# Side-chain substitutions in a minibinder against ATP synthase subunit delta

The target was ATP synthase subunit delta from Campylobacter jejuni.

Target sequence: MENIIARRYAKAIASRADINDFYQNLCILNSAFVLPKFKNIIESNEIKKERKMEFLDSFFDIKNSSFQNFLRLLIENSRLECIPQIVKELERQKAFKENIFVGIVYSKEKLSQENLKDLEVKLNKKFDANIKLNNKISQDDSVKIELEELGYELSFSMKALQNKLNEYILKII

Starting binder: MSKLKLTPEQRKRIEEGRKFALGMIKILEGLLKFFEVSDEEKEEINKKIKKYKDFADNAEKYPDFTKKEFNVLMKLL

The two are predicted to dock like this:
């Protein structure tokens, strides 16, 4: 399925420090697919890979050699046609990261603002997200964190949190 | 509207929009340079180049365009 291949390419570049440059360049190329001439050239098996490479290289500054290497990889594997799906996948991942996710922390006693903030900071780092925690009282002696939209649940003892085993608990988050 | 009323975020979006339009112009010019096009295709490509140049010259009029909205608008051009 083309979506699986596009997801692999998107995953391979998603953690790069220069991902915004990759995304911007890919968006330009993606928009060009509405041009029938461009689409026909990119998808043609009759145009040599070297010719496609010369054409695409002419658009972008040589300074971003990593992006040009990515384009060469797509050309060599005959995957230029995946660019629209790669862009869609990067946009999906970006929208997921920028969403605020509300989580619930269940505890027998109300947590201090310091403990809640520490949990939020670690969860935000773990998920690279914008998580807000609401504390709710429960009858269970354990502290339970639920992030339903992320499919994550963790439970630990209130005693561990209160006895400054915080580094241990936040390590397993 | 005056450029002096623009926030830093709006100025960044305007420059991103200009950069995007200029990138599309380079692609369109590349089609004319690297491949044979019919007279009809050439006229259509040159018309699109003009539309992107006009957008780039007037980019400050669109300070709140997101990249998504820009892509939609540019597909219509």
């Amino acid at each position: 399925m083309e979506n699986i291949i596009a997801r692999r390419y998107a995953k391979a570049i998603a953690s790069r420090a220069d991902i915004n440059d990759f995304y911007q360049n890919l968006c330009i190329l993606n928009s060009a697919f509405v041009l029938p001439k461009f689409k026909n050239i990119i998808e043609s098996n009759e145009i040599k890979k070297e010719r496609k490479m010369e054409f695409l290289d002419s658009f972008f500054d040589i300074k971003n050699s990593s992006f040009q290497n990515f384009l060469r990889l797509l050309i060599e594997n005959s995957r230029l046609e995946c660019i629209p799906q790669i862009v869609k996948e990067l946009e999906r991942q970006k929208a997921f990261k920028e969403n605020i996710f509300v989580g619930i922390v269940y505890s027998k006693e109300k947590l201090s603002q310091e403990n809640l903030k520490d949990l939020e900071v670690k969860l935000n780092k773990k998920f690279d997200a914008n998580i807000k925690l609401n504390n709710k009282i429960s009858q269970d002696d354990s502290v339970k964190i639920e992030l339903e939209e992320l499919g994550y649940e963790l439970s630990f003892s209130m005693k561990a949190l209160q006895n400054k085993l915080n580094e241990y608990i936040l390590k397993i988050i | 509207m005056s450029k002096l009323k623009l926030t830093p975020e709006q100025r960044k979006r305007i420059e991103e929009g200009r950069k995007f339009a200029l990138g599309m112009i380079k692609i369109l010019e590349g089609l004319l340079k690297f491949f044979e096009v019919s007279d009809e295709e050439k006229e259509e490509i040159n018309k699109k180049i003009k539309k992107y140049k006009d957008f780039a010259d007037n980019a400050e009029k669109y300070p709140d365009f997101t990249k998504k909205e820009f892509n939609v608008l540019m597909k219509l051009l």

All structures and binding outcomes here were computed, and none was checked by experiment.

## Step 1: E16D + E41S

Binder Glu16, in helix 1, had no stable contact, and Glu41, in helix 2, grazed target Lys37. Computed binding went down, and the starting binder remained the parent sequence. Asp16 brushed target Gln24, while Ser41 made no lasting contact. Losing an acid near Lys37 may have cost some electrostatic attraction.

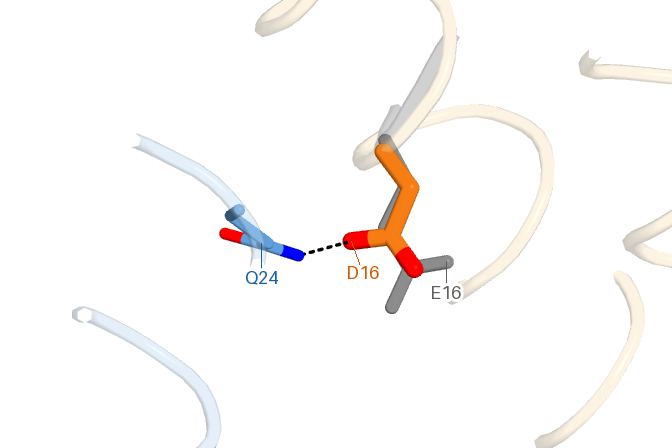
E16D near target Gln24, with the old side chain gray, the new one orange and target residues blue. Here and below, any dashes link polar atoms that lie close in one sampled model; the text follows the consensus of the predictions, so the two can differ.

## Step 2: I27V + K67S

Ile27, in binder helix 1, packed against target Ile28, Ala32, Phe38 and Phe59; Lys67, in helix 3, skimmed target Tyr23. The pair was expected to enhance affinity and entered the parent sequence. Val27 kept those contacts except Ile28, and Ser67 had no steady partner. The smaller valine may have fitted this hydrophobic patch more comfortably, though either substitution could have been responsible.

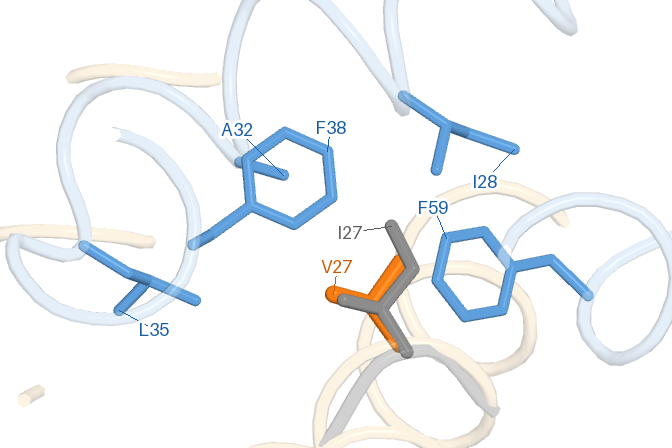
I27V among target Ile28, Ala32, Leu35, Phe38 and Phe59.

## Step 3: L31A + V37K

Binder Leu31 lay against target Lys37, Phe38 and Phe55, and the loop residue Val37 lightly touched that same lysine. Computed binding fell sharply, and both substitutions were discarded. The complex could not be modelled reliably. Alanine probably left a hydrophobic gap, and the added lysine may have repelled the target's own.

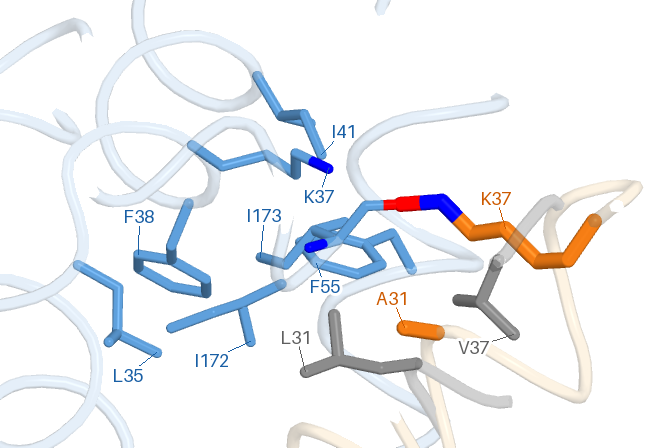
L31A + V37K with target Lys37, Phe38, Ile41 and Phe55.

## Step 4: K26M + K75S

Binder Lys26 rested on target Phe59, while Lys75, in helix 3, had no consistent partner. This step was expected to reduce affinity greatly and was dropped. Met26 still reached Phe59 and Ser75 stayed free, but binder Val27 lost target Ala32. These modest changes did not explain so large a decline.

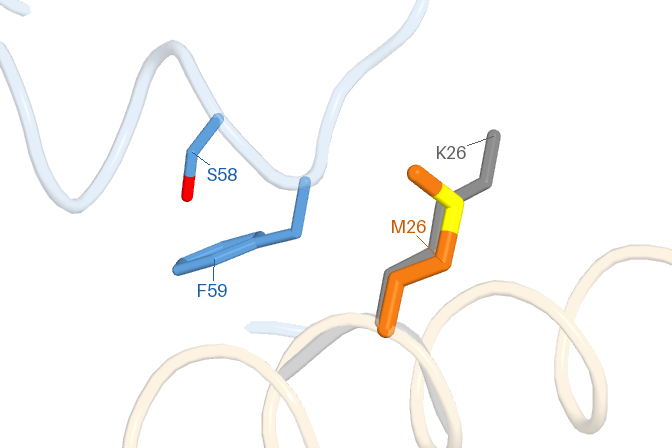
K26M beside target Ser58 and Phe59.

## Step 5: E9L + N71Q

Neither binder Glu9, early in helix 1, nor Asn71, in helix 3, engaged the target steadily. Computed binding went up, and both substitutions joined the parent sequence. Leu9 packed against target Leu150, binder Thr7 gained target Leu150 and Gly151, and Gln71 brushed target Cys27 and Ser31. Exchanging a charge for a hydrophobic side chain plausibly gave the binder an additional anchor.

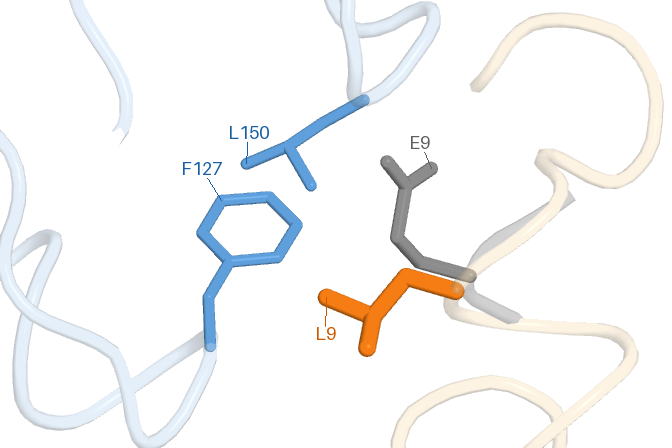
E9L near target Phe127 and Leu150.

## Step 6: E16H + G30L

Binder Glu16 now grazed target Gln24, and Gly30, in helix 1, lay just within reach of target Phe55, Ser58 and Phe59. Computed binding dropped steeply, so the parent sequence stood. Leu30 packed against that patch and His16 skimmed target Tyr152, but the binder moved. Its Met24 and Phe35 gained contacts, while its Thr7 lost target Leu150 and Gly151 and its Phe20 lost target Ile28. Leucine may have wedged the surfaces apart.

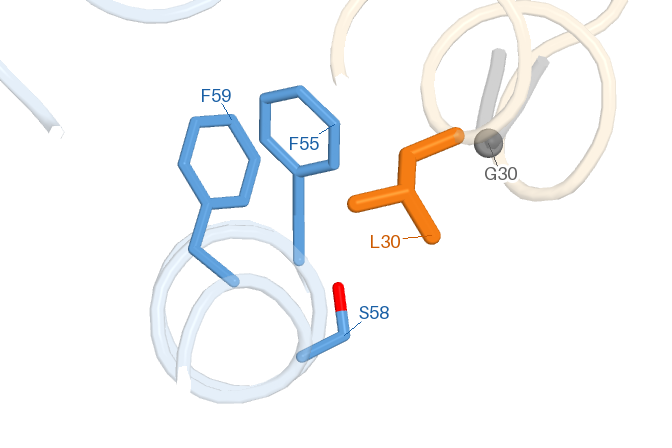
G30L against target Phe55, Ser58 and Phe59.

## Step 7: G30F + K48L

Binder Gly30 faced the same patch, and Lys48, in helix 2, leaned on target Leu35. A large reduction in affinity was expected, and neither substitution was kept. No dependable binding arrangement emerged. An aromatic ring probably needed more room than glycine had left, although the change at position 48 may have contributed.

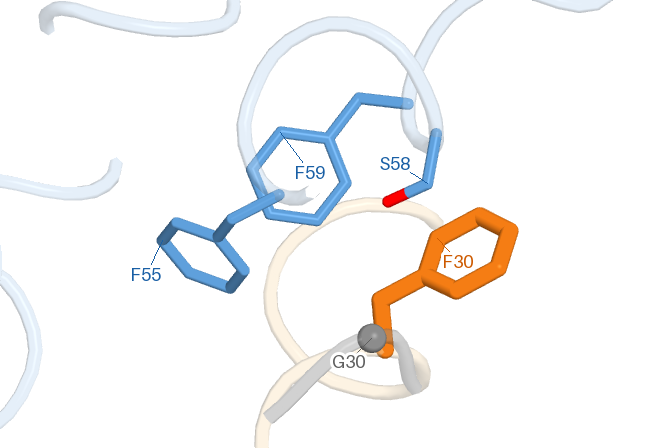
G30F facing target Phe55, Ser58 and Phe59.

## Step 8: L28D + F35M

Binder Leu28 contacted target Leu35, and Phe35, in the loop after helix 1, packed against target Ile41 and Phe55. Computed binding went far down, leaving the parent sequence unchanged. The binder's placement became uncertain. A carboxylate would be costly to bury against leucine, and flexible methionine may have replaced the ring poorly.

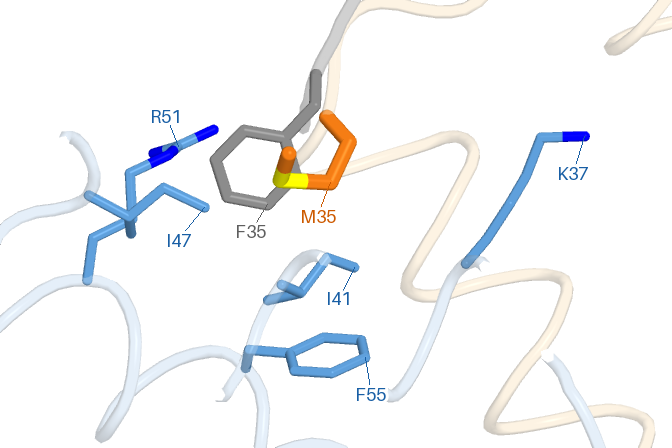
F35M among target Lys37, Ile41, Ile47, Arg51 and Phe55.

## Step 9: L4Y + R13V

Binder Leu4, in the N-terminal loop, and Arg13, in helix 1, both lacked stable contacts. The pair was expected to reduce affinity and was set aside. Tyr4 stayed free, while Val13 met target Leu165 in a shifted complex. Binder Leu9 and Phe20 reached target Met158 and Asn166, but binder Thr7 lost Leu150 and Gly151. The new hydrophobic contact perhaps favored a poorer overall fit.

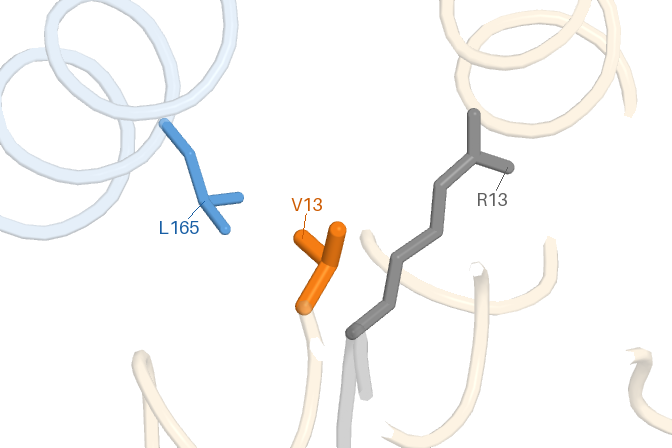
R13V beside target Leu165.

## Step 10: M1L + V37P

Binder Met1 had no steady partner, and Val37 grazed target Lys37. Computed binding declined, and the parent sequence was retained. Neither new residue engaged the target. Binder Glu36 lost its backbone hydrogen bond to target Lys37, and binder Thr7 lost Gly151. Proline, which restricts the backbone, may have distorted the loop.

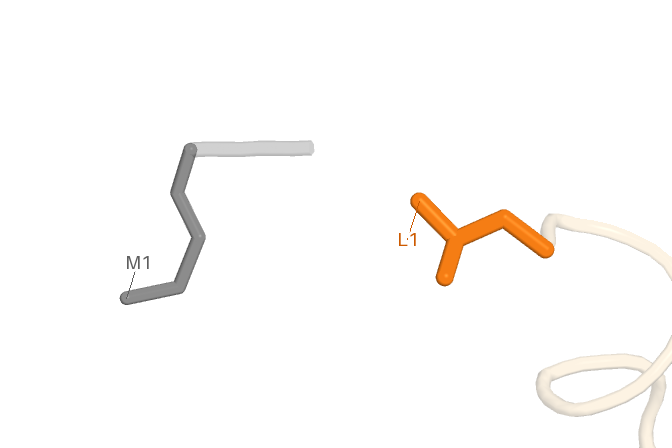
M1L, with no target residue close enough to draw.

## Step 11: V27I + F34N

Binder Val27 sat against target Ala32, Phe38 and Phe59. Binder Phe34 packed on target Glu54, Phe55 and Ser58 and formed a backbone hydrogen bond with Arg51. Computed binding went down, and the pair was not adopted. Ile27 regained target Ile28, while Asn34 kept only the hydrogen bond. Losing the ring's broad nonpolar surface was a likely cost, though restoring isoleucine may also have mattered.

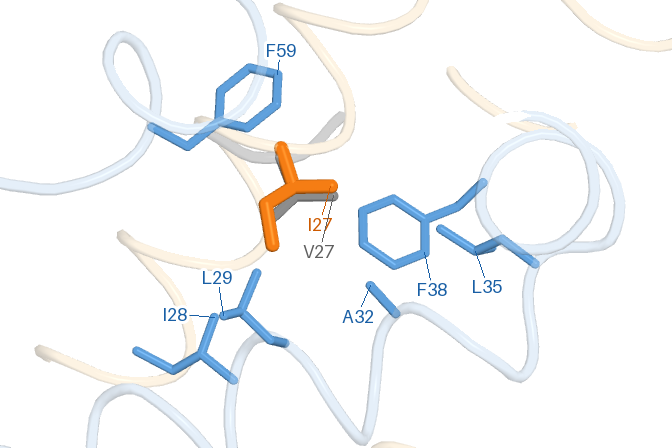
V27I among target Ile28, Leu29, Ala32, Leu35, Phe38 and Phe59.

## Step 12: M1R + E41A

Binder Met1 was unengaged, and Glu41 lightly touched target Lys37. These substitutions were expected to reduce affinity and went no further. Neither Arg1 nor Ala41 held a contact, and binder Glu36 lost its backbone hydrogen bond to Lys37. Together with step 1, this suggested that the acid at position 41 helped hold the target lysine.

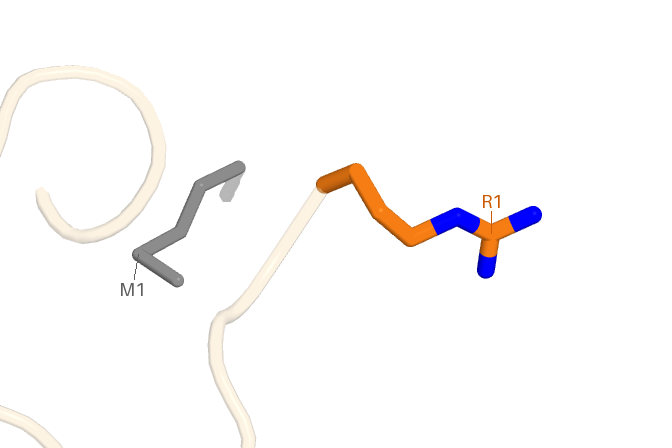
M1R, with no target residue within drawing range.

## Step 13: G30I + K75L

Binder Gly30 skimmed target Phe55, Ser58 and Phe59, and Lys75 now brushed target Val34. Computed binding fell heavily, and the parent sequence stayed in place. No reliable complex was obtained. Every bulky replacement of Gly30 had accompanied a large decline, pointing to crowding, although none was tried alone.

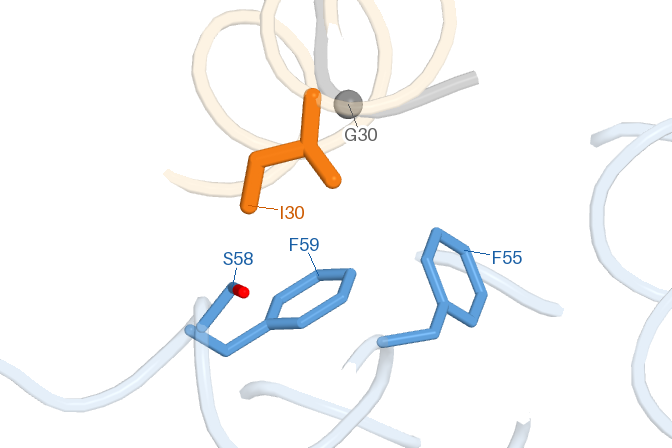
G30I next to target Phe55, Ser58 and Phe59.

## Step 14: R13D + E16L

Binder Arg13 had no persistent contact, and Glu16 grazed target Gln24. Affinity was expected to decrease, so both substitutions were left out. Asp13 formed a salt bridge with target Lys159, and Leu16 still brushed Gln24. As in step 9, however, the binder shifted and its Thr7 lost target Leu150 and Gly151. The new ion pair apparently did not compensate.

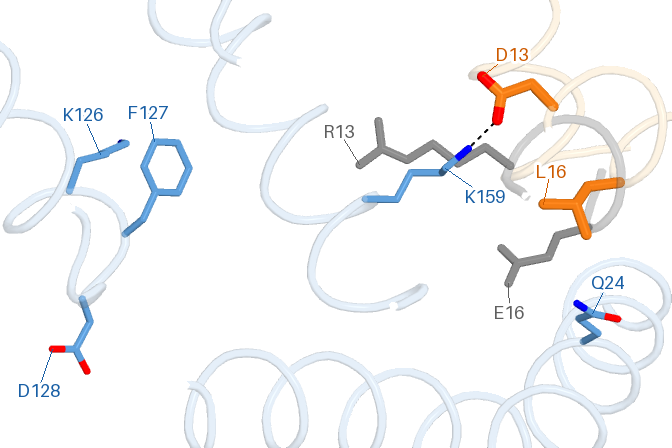
R13D + E16L with target Gln24, Lys126, Phe127, Asp128 and Lys159.

## Step 15: K19R + F20L

In helix 1, binder Lys19 lightly touched target Gln24 and Ile28, and Phe20 packed against target Ile28 and Ser31. Computed binding rose, and both substitutions were carried forward. Arg19 formed a salt bridge with target Asp21, hydrogen-bonded to Asn25 and lay along Gln24. Leu20 contacted target Cys27 and Ile28, while binder Met24 traded Ile28 for Ala32 and Leu35. Arginine's guanidinium group can serve several polar partners at once, and the smaller leucine may have let the helix settle.

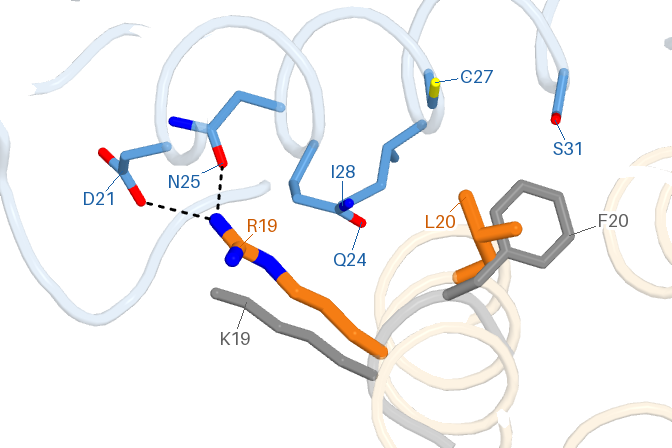
K19R + F20L with target Asp21, Gln24, Asn25, Cys27, Ile28 and Ser31.

## The final design and what the target favored

The best design combined E9L + K19R + F20L + I27V + K67S + N71Q. Its interface was modelled with confidence, and its computed binding was far above that of the starting binder.

Final sequence: MSKLKLTPLQRKRIEEGRRLALGMIKVLEGLLKFFEVSDEEKEEINKKIKKYKDFADNAEKYPDFTSKEFQVLMKLL

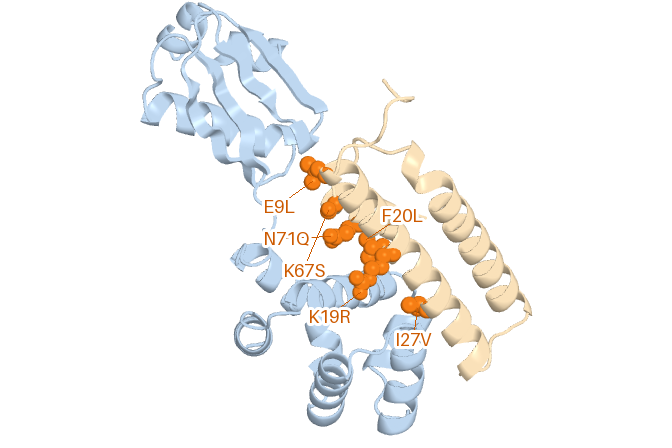
The final complex, with the target pale blue, the binder pale orange and the substituted side chains as orange spheres.

Because substitutions came in pairs, preferences at single positions remained inferences. The predictions favored a hydrophobic face on helix 1, with binder Leu20, Met24, Val27, Leu28 and Leu31 covering target Ile28, Ala32, Leu35, Phe55 and Phe59. They also favored aromatic rings at binder positions 34 and 35 against target Phe55, glycine at position 30, and leucine at position 9 against target Phe101 and Leu150.

Around this core, the predictions favored polar side chains with matching partners. In the final model, binder Arg19 and Lys26 formed salt bridges with target Asp21 and Asp61, respectively. Binder Arg13 hydrogen-bonded to the backbone of target Phe127 and Asp128, and binder Gln71 to target Tyr23. Keeping binder Glu41 and the backbone bond from Glu36 to target Lys37 also appeared helpful.

The predictions argued against bulk at binder position 30, charge at 28, small side chains at 31 or 34, and lysine or proline at 37. They also disfavored new contacts that came at the price of moving the binder's Thr7 off target Leu150 and Gly151.